The target is a bacterial GIY-YIG domain-containing protein.

Target sequence: MTFRFDDPSHLSEHGFAGFFTVQELQETRCRSVPSEPGVYLVVRPGTTPPIFLRGSIGGHFKDRDPTVTTEKLIDKWVESTSVLYIGKAGSLRNRLKQYMDFGLGKPVGHHGGRYIWQLEHSTLLQLCWKATPDQDPAFVESHLIQNFNQQHGRLPFANLRF

Starting minibinder sequence: MSEEELFEELIKGNQGSIRKNREAIKKILKEDPEARVTVKIVARFKGRSAVNAVNVSSKEQVPAFKEKMVEKYRDLFNVLIRLMREYEEKRQ

Predicted complex (target, then binder):
Amino acid sequence: MTFRFDDPSHLSEHGFAGFFTVQELQETRCRSVPSEPGVYLVVRPGTTPPIFLRGSIGGHFKDRDPTVTTEKLIDKWVESTSVLYIGKAGSLRNRLKQYMDFGLGKPVGHHGGRYIWQLEHSTLLQLCWKATPDQDPAFVESHLIQNFNQQHGRLPFANLRF
Amino acid sequence: MSEEELFEELIKGNQGSIRKNREAIKKILKEDPEARVTVKIVARFKGRSAVNAVNVSSKEQVPAFKEKMVEKYRDLFNVLIRLMREYEEKRQ
């Protein structure tokens, strides 16, 4: 069975759960996210063209502005997929708390996936996750990124390296 | 000029490039059937940028290229119109 990144029901069928918005996770401090090792996806509902902000809303970790040029965002944008970022965690809850805090402008270390914070309406993006009790999260993440690259010919929008 | 008339002018102004891109894509896929071609279109308005695109990865997708480009232009145009309306409202 070929894994598909353009269909949220397909993700759910393959063990991804949650699908809470960034806003919901920020408001609840990620209490709905399990404290287990695993992988997570940033999912963008809908098919409207993305709008890129000139400046990122993300935090300045170690005094570094996470903003990148809109030319770079345009170059990285991947059509025909709902998945913007693939990540891994030793604790899904702790990692997603960092990610959500970064998006609130707090100076925390979650540089991976930072491009999403230059999307207009980034608080409407969704997070889903899959615990990996029987596998190293890094292996599962790598497999997902490889599958994405095979299907789309490039990395997800917000993934900078394999 | 109405929004629909503006869109029709946008498409008229871009029909040549759409045809040229379609022909280039046909040649690329003939040379390498595993090639993947992305045609991106960008709108910029008052510090915000929006992008849309059409992907072609097989010769079977080429016949629909023009129709898909018009659809992608339409969606991008609608974003631009919304951004313009929002800008006008904030100025009042």

Every structure and outcome described here is a model's prediction about the interface, and none comes from a laboratory measurement.

The first candidate makes the substitution R36→L in a binder loop, where the arginine hydrogen-bonds to the backbone of the target's Q150 and Q151 and rests against H152 and G153. The predicted effect is negative. Leucine only grazes the target's H152, and its side chain has no donors for the carbonyls at this helix end, which probably explains the loss. The starting design remains the template, the best design so far and the basis for the next candidate.

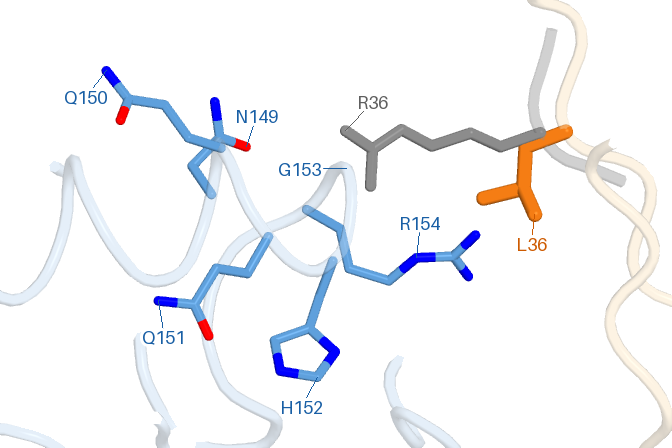
R36→L, with the old side chain in gray, the new one in orange and target residues N149 to R154 in blue. Dashes in these pictures mark polar contacts in a single prediction; the text goes by what most predictions agree on, which may be fewer bonds.

The next candidate combines R36→Y with K72→P and L76→F in the binder's second helix. Besides the R36 bonds, this touches the salt bridge from K72 to the target's E79 and the contact of L76 with the target's P49. The set is predicted to diminish binding sharply, and the model cannot place the binder reliably. Proline inside a helix is a plausible cause, though any of the three could contribute.

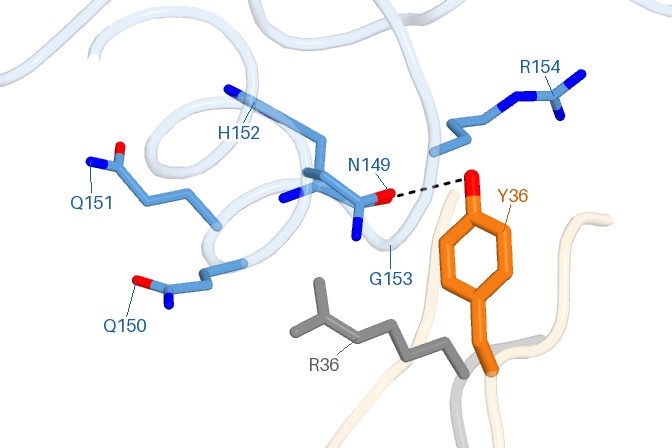
R36→Y beside target residues N149 to R154.

G47→D alters a binder loop whose glycine only brushes the target's F52 and R54. This is predicted to boost binding, and the candidate becomes the template. D47 lies against the target's R54 and forms a backbone-to-backbone hydrogen bond with it. Binder R48 also reaches the target's L53 and binder S49 reaches T70, while binder K40 loses its bond to the target's W77. Replacing a flexible glycine may help settle the loop against the target.

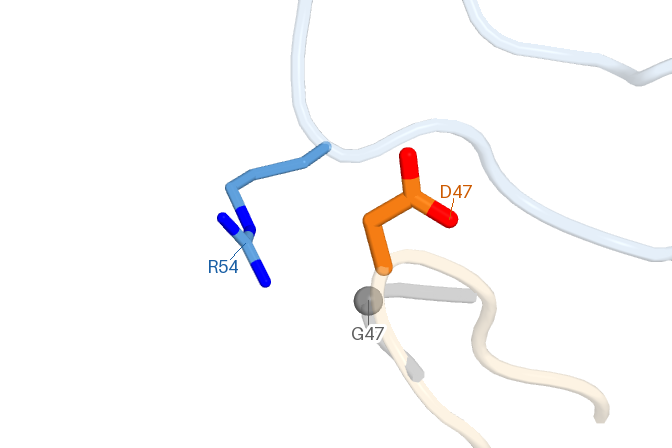
G47→D with the target's R54.

I81→L changes a residue of the binder's second helix that has no lasting contact with the target. The predicted effect is neutral, and the template stays. Leucine makes no contact either, as might be expected of a conservative swap outside the interface.

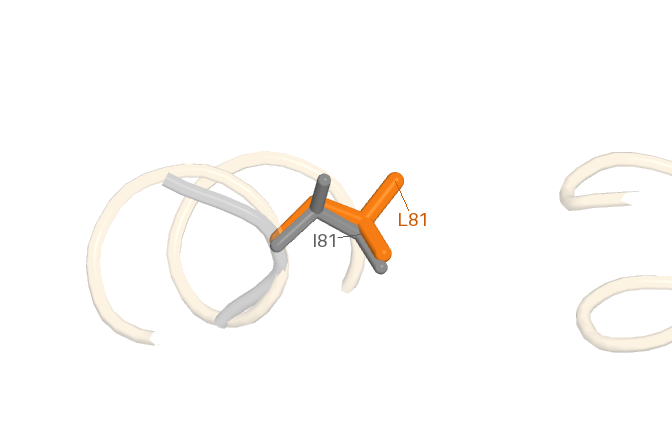
I81→L, with no target residue near enough to show.

D47→G, A53→G and I81→M are then tried together. D47 holds the target's R54, A53 in the binder's second strand sits against the target's E79, and I81 is out of contact. Predicted binding hardly moves, so none is kept. G47 loses the bond to R54, but the G53 backbone bonds to E79, and binder K40 regains the target's W77. These gains may offset the reversal at position 47.

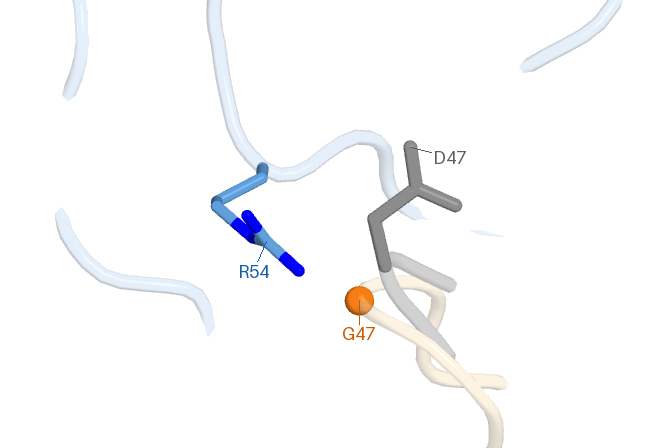
D47→G with the target's R54.

Another candidate carries R44→A, D47→E and A53→I. R44, in the binder's first strand, forms a salt bridge with the target's E71, while D47 and A53 meet the target's R54 and E79. The predicted effect is negligible, and the template is unchanged. A44 gives up the salt bridge, E47 preserves the aspartate's contacts, and I53 touches the target's W77 as well as E79. Either the bridge matters little or the added packing compensates.

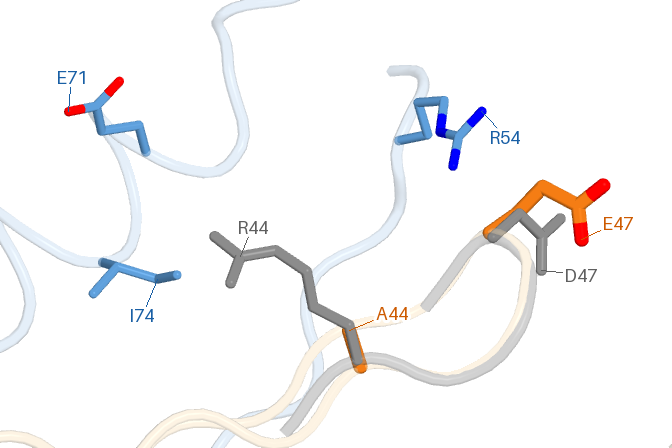
D47→E and R44→A with the target's R54, E71 and I74.

A50→K, N52→I and N55→Y all fall in the binder's second strand. A50 rests on the target's I51, N52 on P49, and N55 skims E79 and S80. The predicted effect is strongly negative, and no dependable bound arrangement emerges. Three bulkier side chains may crowd a strand that lies close to the target, but their effects cannot be separated.

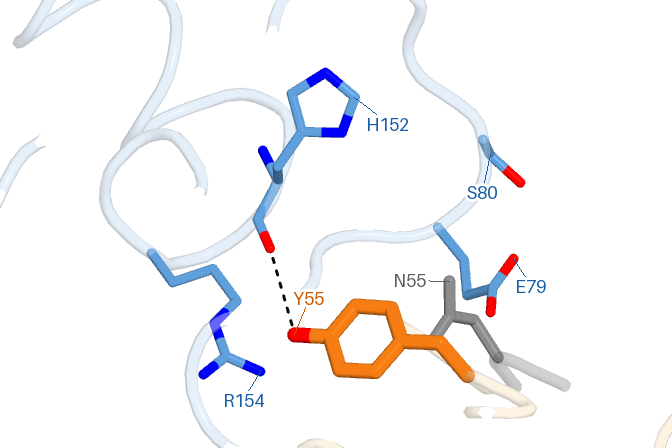
N55→Y with the target's E79, S80, H152 and R154.

Next come A53→G, K72→R and L83→E. The binder's A53 and K72 both meet the target's E79, the lysine through a salt bridge, and L83 lies just within reach of the target's E120. Binding is predicted to stay about level, and the set is dropped. R72 does not keep the bridge, and G53 makes only faint contact. E83 touches the target's I51 but brings a negative charge near E120. Binder K40 again recovers the target's W77, so gains and losses may cancel.

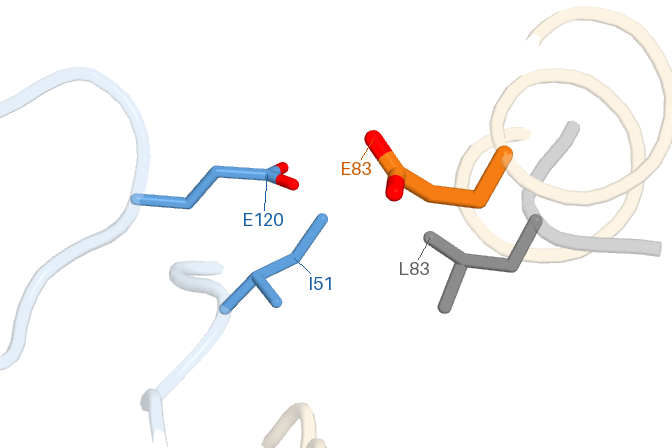
L83→E with the target's I51 and E120.

K40→I is combined with D47→E and A50→L. In the binder's first strand, K40 donates hydrogen bonds to the backbone of the target's I74 and D75, despite the nearby positive charge of R154. D47 and A50 contact the target's R54 and I51. The model predicts a large drop in binding. I40 touches I74 but cannot supply the hydrogen bonds, E47 trades its backbone bond for a salt bridge with R54, and L50 scarcely reaches I51. Binder V51 also loses its backbone bond to the target's P50. Since E47 was tolerated earlier, suspicion falls on the missing lysine and the bulk at position 50.

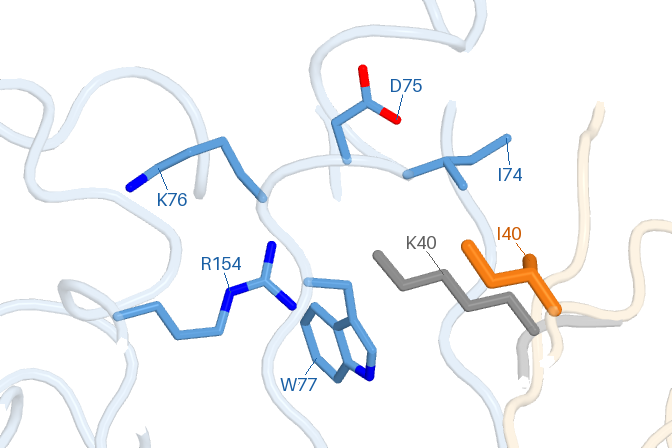
K40→I with target residues I74 to W77 and R154.

R36→F replaces the binder arginine that, in this template, bonds to the backbone of the target's Q150, Q151 and H152. It is predicted to diminish binding and is discarded. Phenylalanine finds no stable contact, and binder D47 lets go of the target's R54. As with leucine, the absence of side-chain donors is a likely factor.

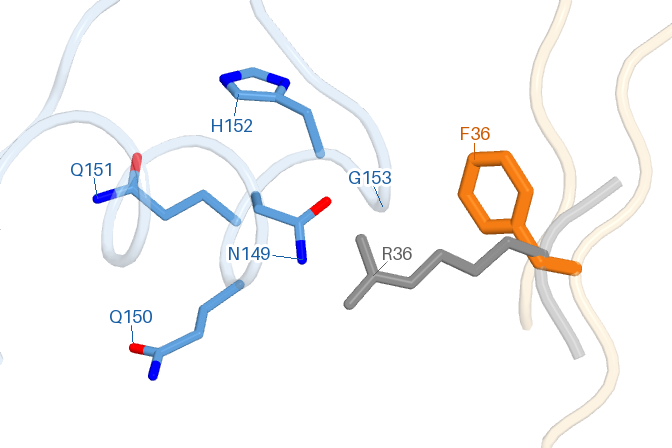
R36→F beside target residues N149 to G153.

S49→V changes a residue in the binder's second strand that pairs with the backbone of the target's F52 and touches T70. The prediction is essentially unchanged, as is the template. Valine keeps the pairing and nestles against the target's F52, T70 and I74. However, binder D47 loses the target's R54 and binder A50 loses I51, perhaps cancelling the benefit.

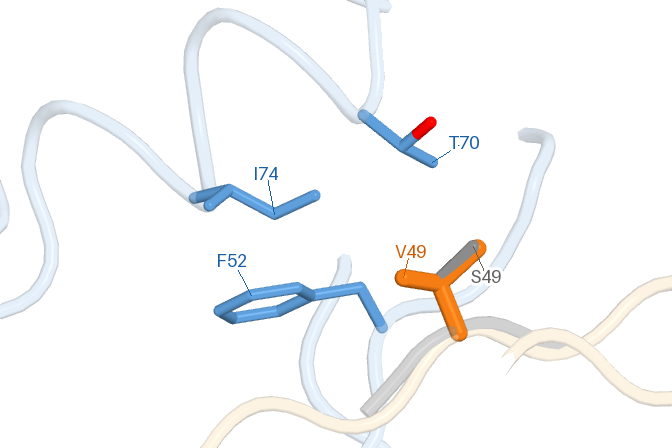
S49→V with the target's F52, T70 and I74.

A50→K, V51→L and D75→E form the next candidate. Binder A50 lies on the target's I51, and binder D75, in the second helix, on P49. V51 pairs with the backbone of the target's P50 and sits among P50, F52, I74 and W77. The predicted effect is heavily negative. L51 retains those partners, K50 keeps I51 and bonds to the P49 backbone, and E75 slips almost clear of P49. Farther off, binder R36 loses its hydrogen bonds. Larger side chains may shift the binder enough to break that distant attachment.

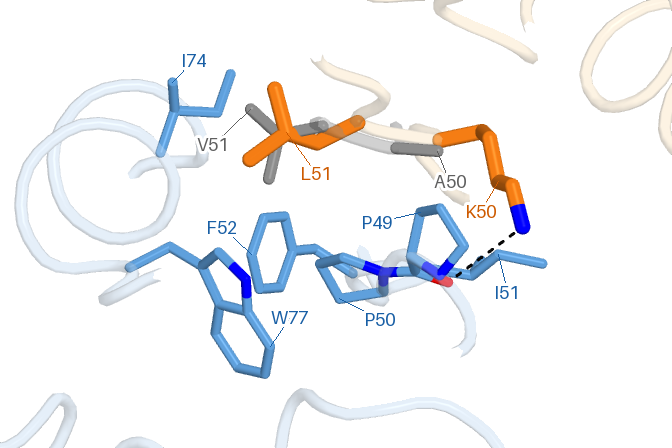
V51→L and A50→K with the target's P49 to F52, I74 and W77.

A53→G now appears with R82→K and M84→K in the binder's second helix. A53 touches the target's E79, R82 forms a salt bridge with the target's E120, and M84 makes no contact. The predicted effect is positive, and this candidate becomes the template. Neither lysine holds the target, and G53 merely brushes E79. Binder K40 regains its bond to the target's W77, as in both earlier G53 candidates, but those were neutral overall. The contacts do not explain the gain, and no single substitution can be credited.

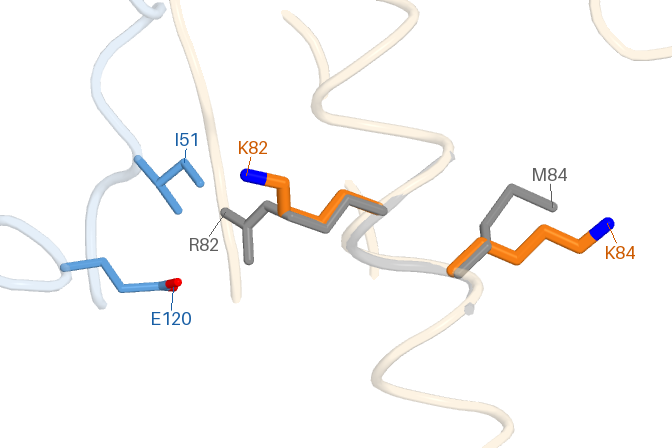
R82→K and M84→K with the target's I51 and E120.

S49→V is tried on the new template, where the serine just pairs with the backbone of the target's F52. Predicted binding is much the same, so serine stays. Valine adds contact with the target's T70 and I74, and binder G53 bonds to the target's E79, but binder K46 loses a backbone bond to the target's R54. Better local packing again seems to come at a cost in the neighbouring loop.

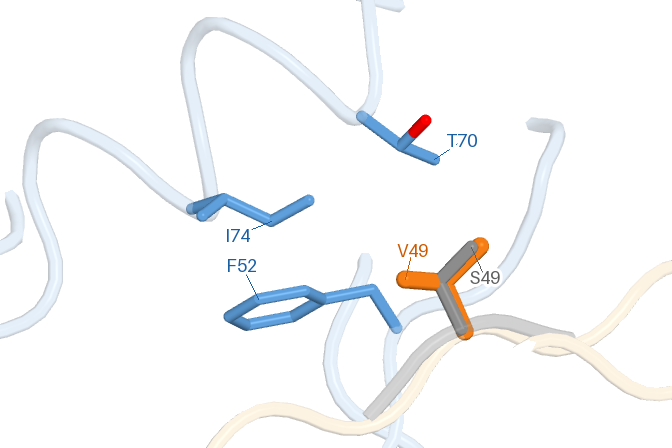
S49→V with the target's F52, T70 and I74.

E71→K reverses a charge in the binder's second helix, at a position with no persistent target contact. No real change in binding is predicted, and the template stands. Although binder G53 gains a bond to the target's E79, the lysine itself stays clear of the target, probably too distant for its charge to matter.

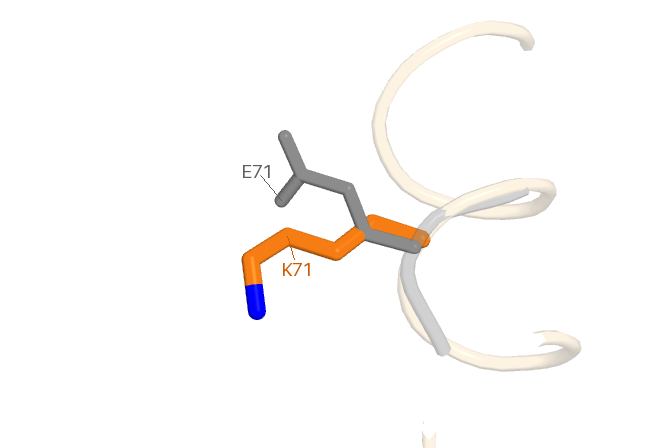
Binder E71→K, with no target residue in range.

L83→M replaces a binder leucine that now leans on the target's I51. The predicted effect is neutral, and leucine is retained. Methionine makes the same contact, while binder K46 loses its bond to the target's R54. Either hydrophobic side chain appears adequate here.

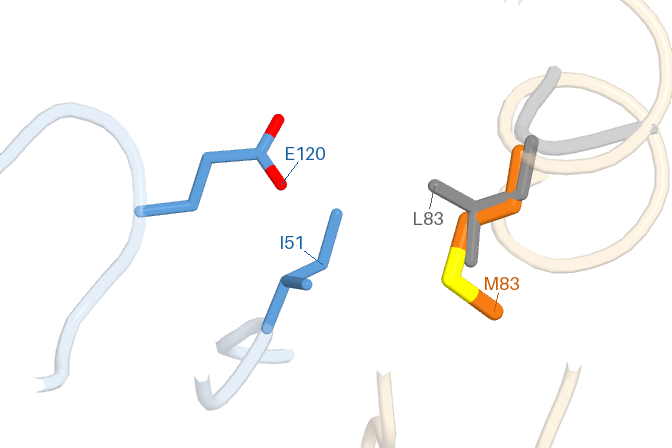
L83→M with the target's I51 and E120.

D32→N is joined by R36→F and S49→V. D32 lies in a binder loop out of contact, R36 bonds to the backbone of the target's Q150 and Q151, and S49 pairs with the target's F52. Binding is predicted to be about equal, and the template is kept. N32 stays off the target, V49 adds the target's T70 and I74, and F36 now lies against Q151, H152 and G153. This packing may make up for the lost hydrogen bonds, so the cost of removing R36 seems to depend on context.

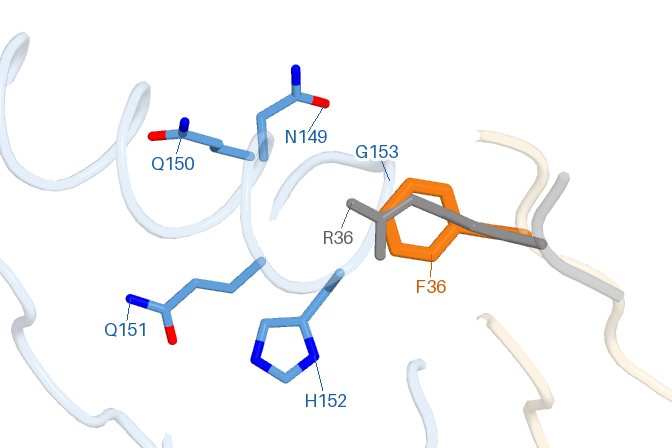
R36→F beside target residues N149 to G153.

I81→L is tested on this template too, where the binder's isoleucine still has no regular target partner. The predicted effect is once more negligible, and the substitution is not adopted. Leucine remains outside the interface, and binder K46 loses its bond to the target's R54 at no evident cost.

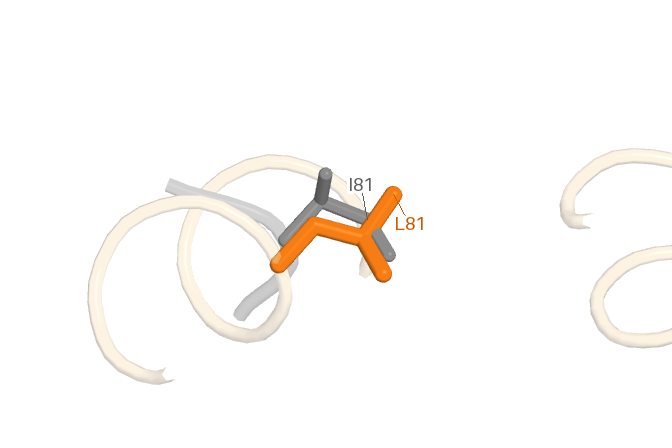
I81→L, with no target residue close enough to draw.

The best design overall carries G47→D, A53→G, R82→K and M84→K. It has a confidently modelled interface and is predicted to bind better than the starting design.

Final sequence: MSEEELFEELIKGNQGSIRKNREAIKKILKEDPEARVTVKIVARFKDRSAVNGVNVSSKEQVPAFKEKMVEKYRDLFNVLIKLKREYEEKRQ

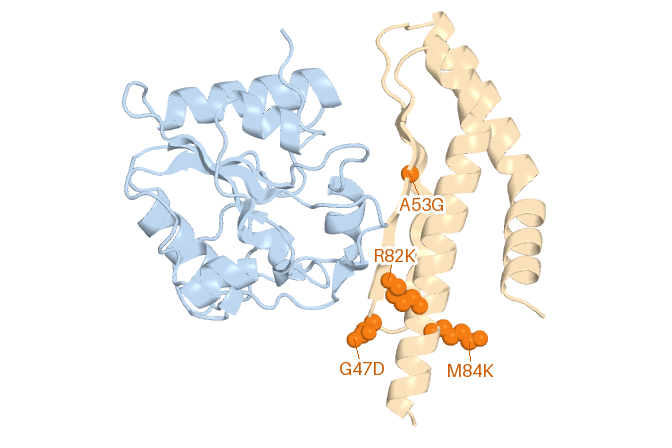
The final complex, with the target in pale blue, the binder in pale orange and the side chains that differ from the start as orange spheres.

The predictions favor a binder whose second strand pairs, through positions 49 and 51, with the backbone of the target's F52 and P50. Serine or valine serves at 49, and V51 fits among the target's P50, F52, I74 and W77. Binder V42 adds contact with I74, while L76, V79 and a leucine or methionine at 83 cover the target's P49 and I51. Small residues look safest at binder position 50, since every candidate that enlarged it fared much worse, though always alongside other substitutions.

Around this core, the predictions favor long, positively charged donors: binder R36 for the target's Q150 and Q151 backbone, and binder K40 for that of I74, D75 and W77, although K40 was never changed alone. Aspartate is preferred to glycine at binder position 47, beside the target's R54, and glutamate may also serve. Binder R48 keeps a salt bridge with the target's E120, whereas those from binder positions 44, 72 and 82 appear dispensable. The changes the predictions suggest avoiding are hydrophobic replacements for R36 or K40, added bulk at several points along the pairing strand and, more tentatively, proline in the second helix.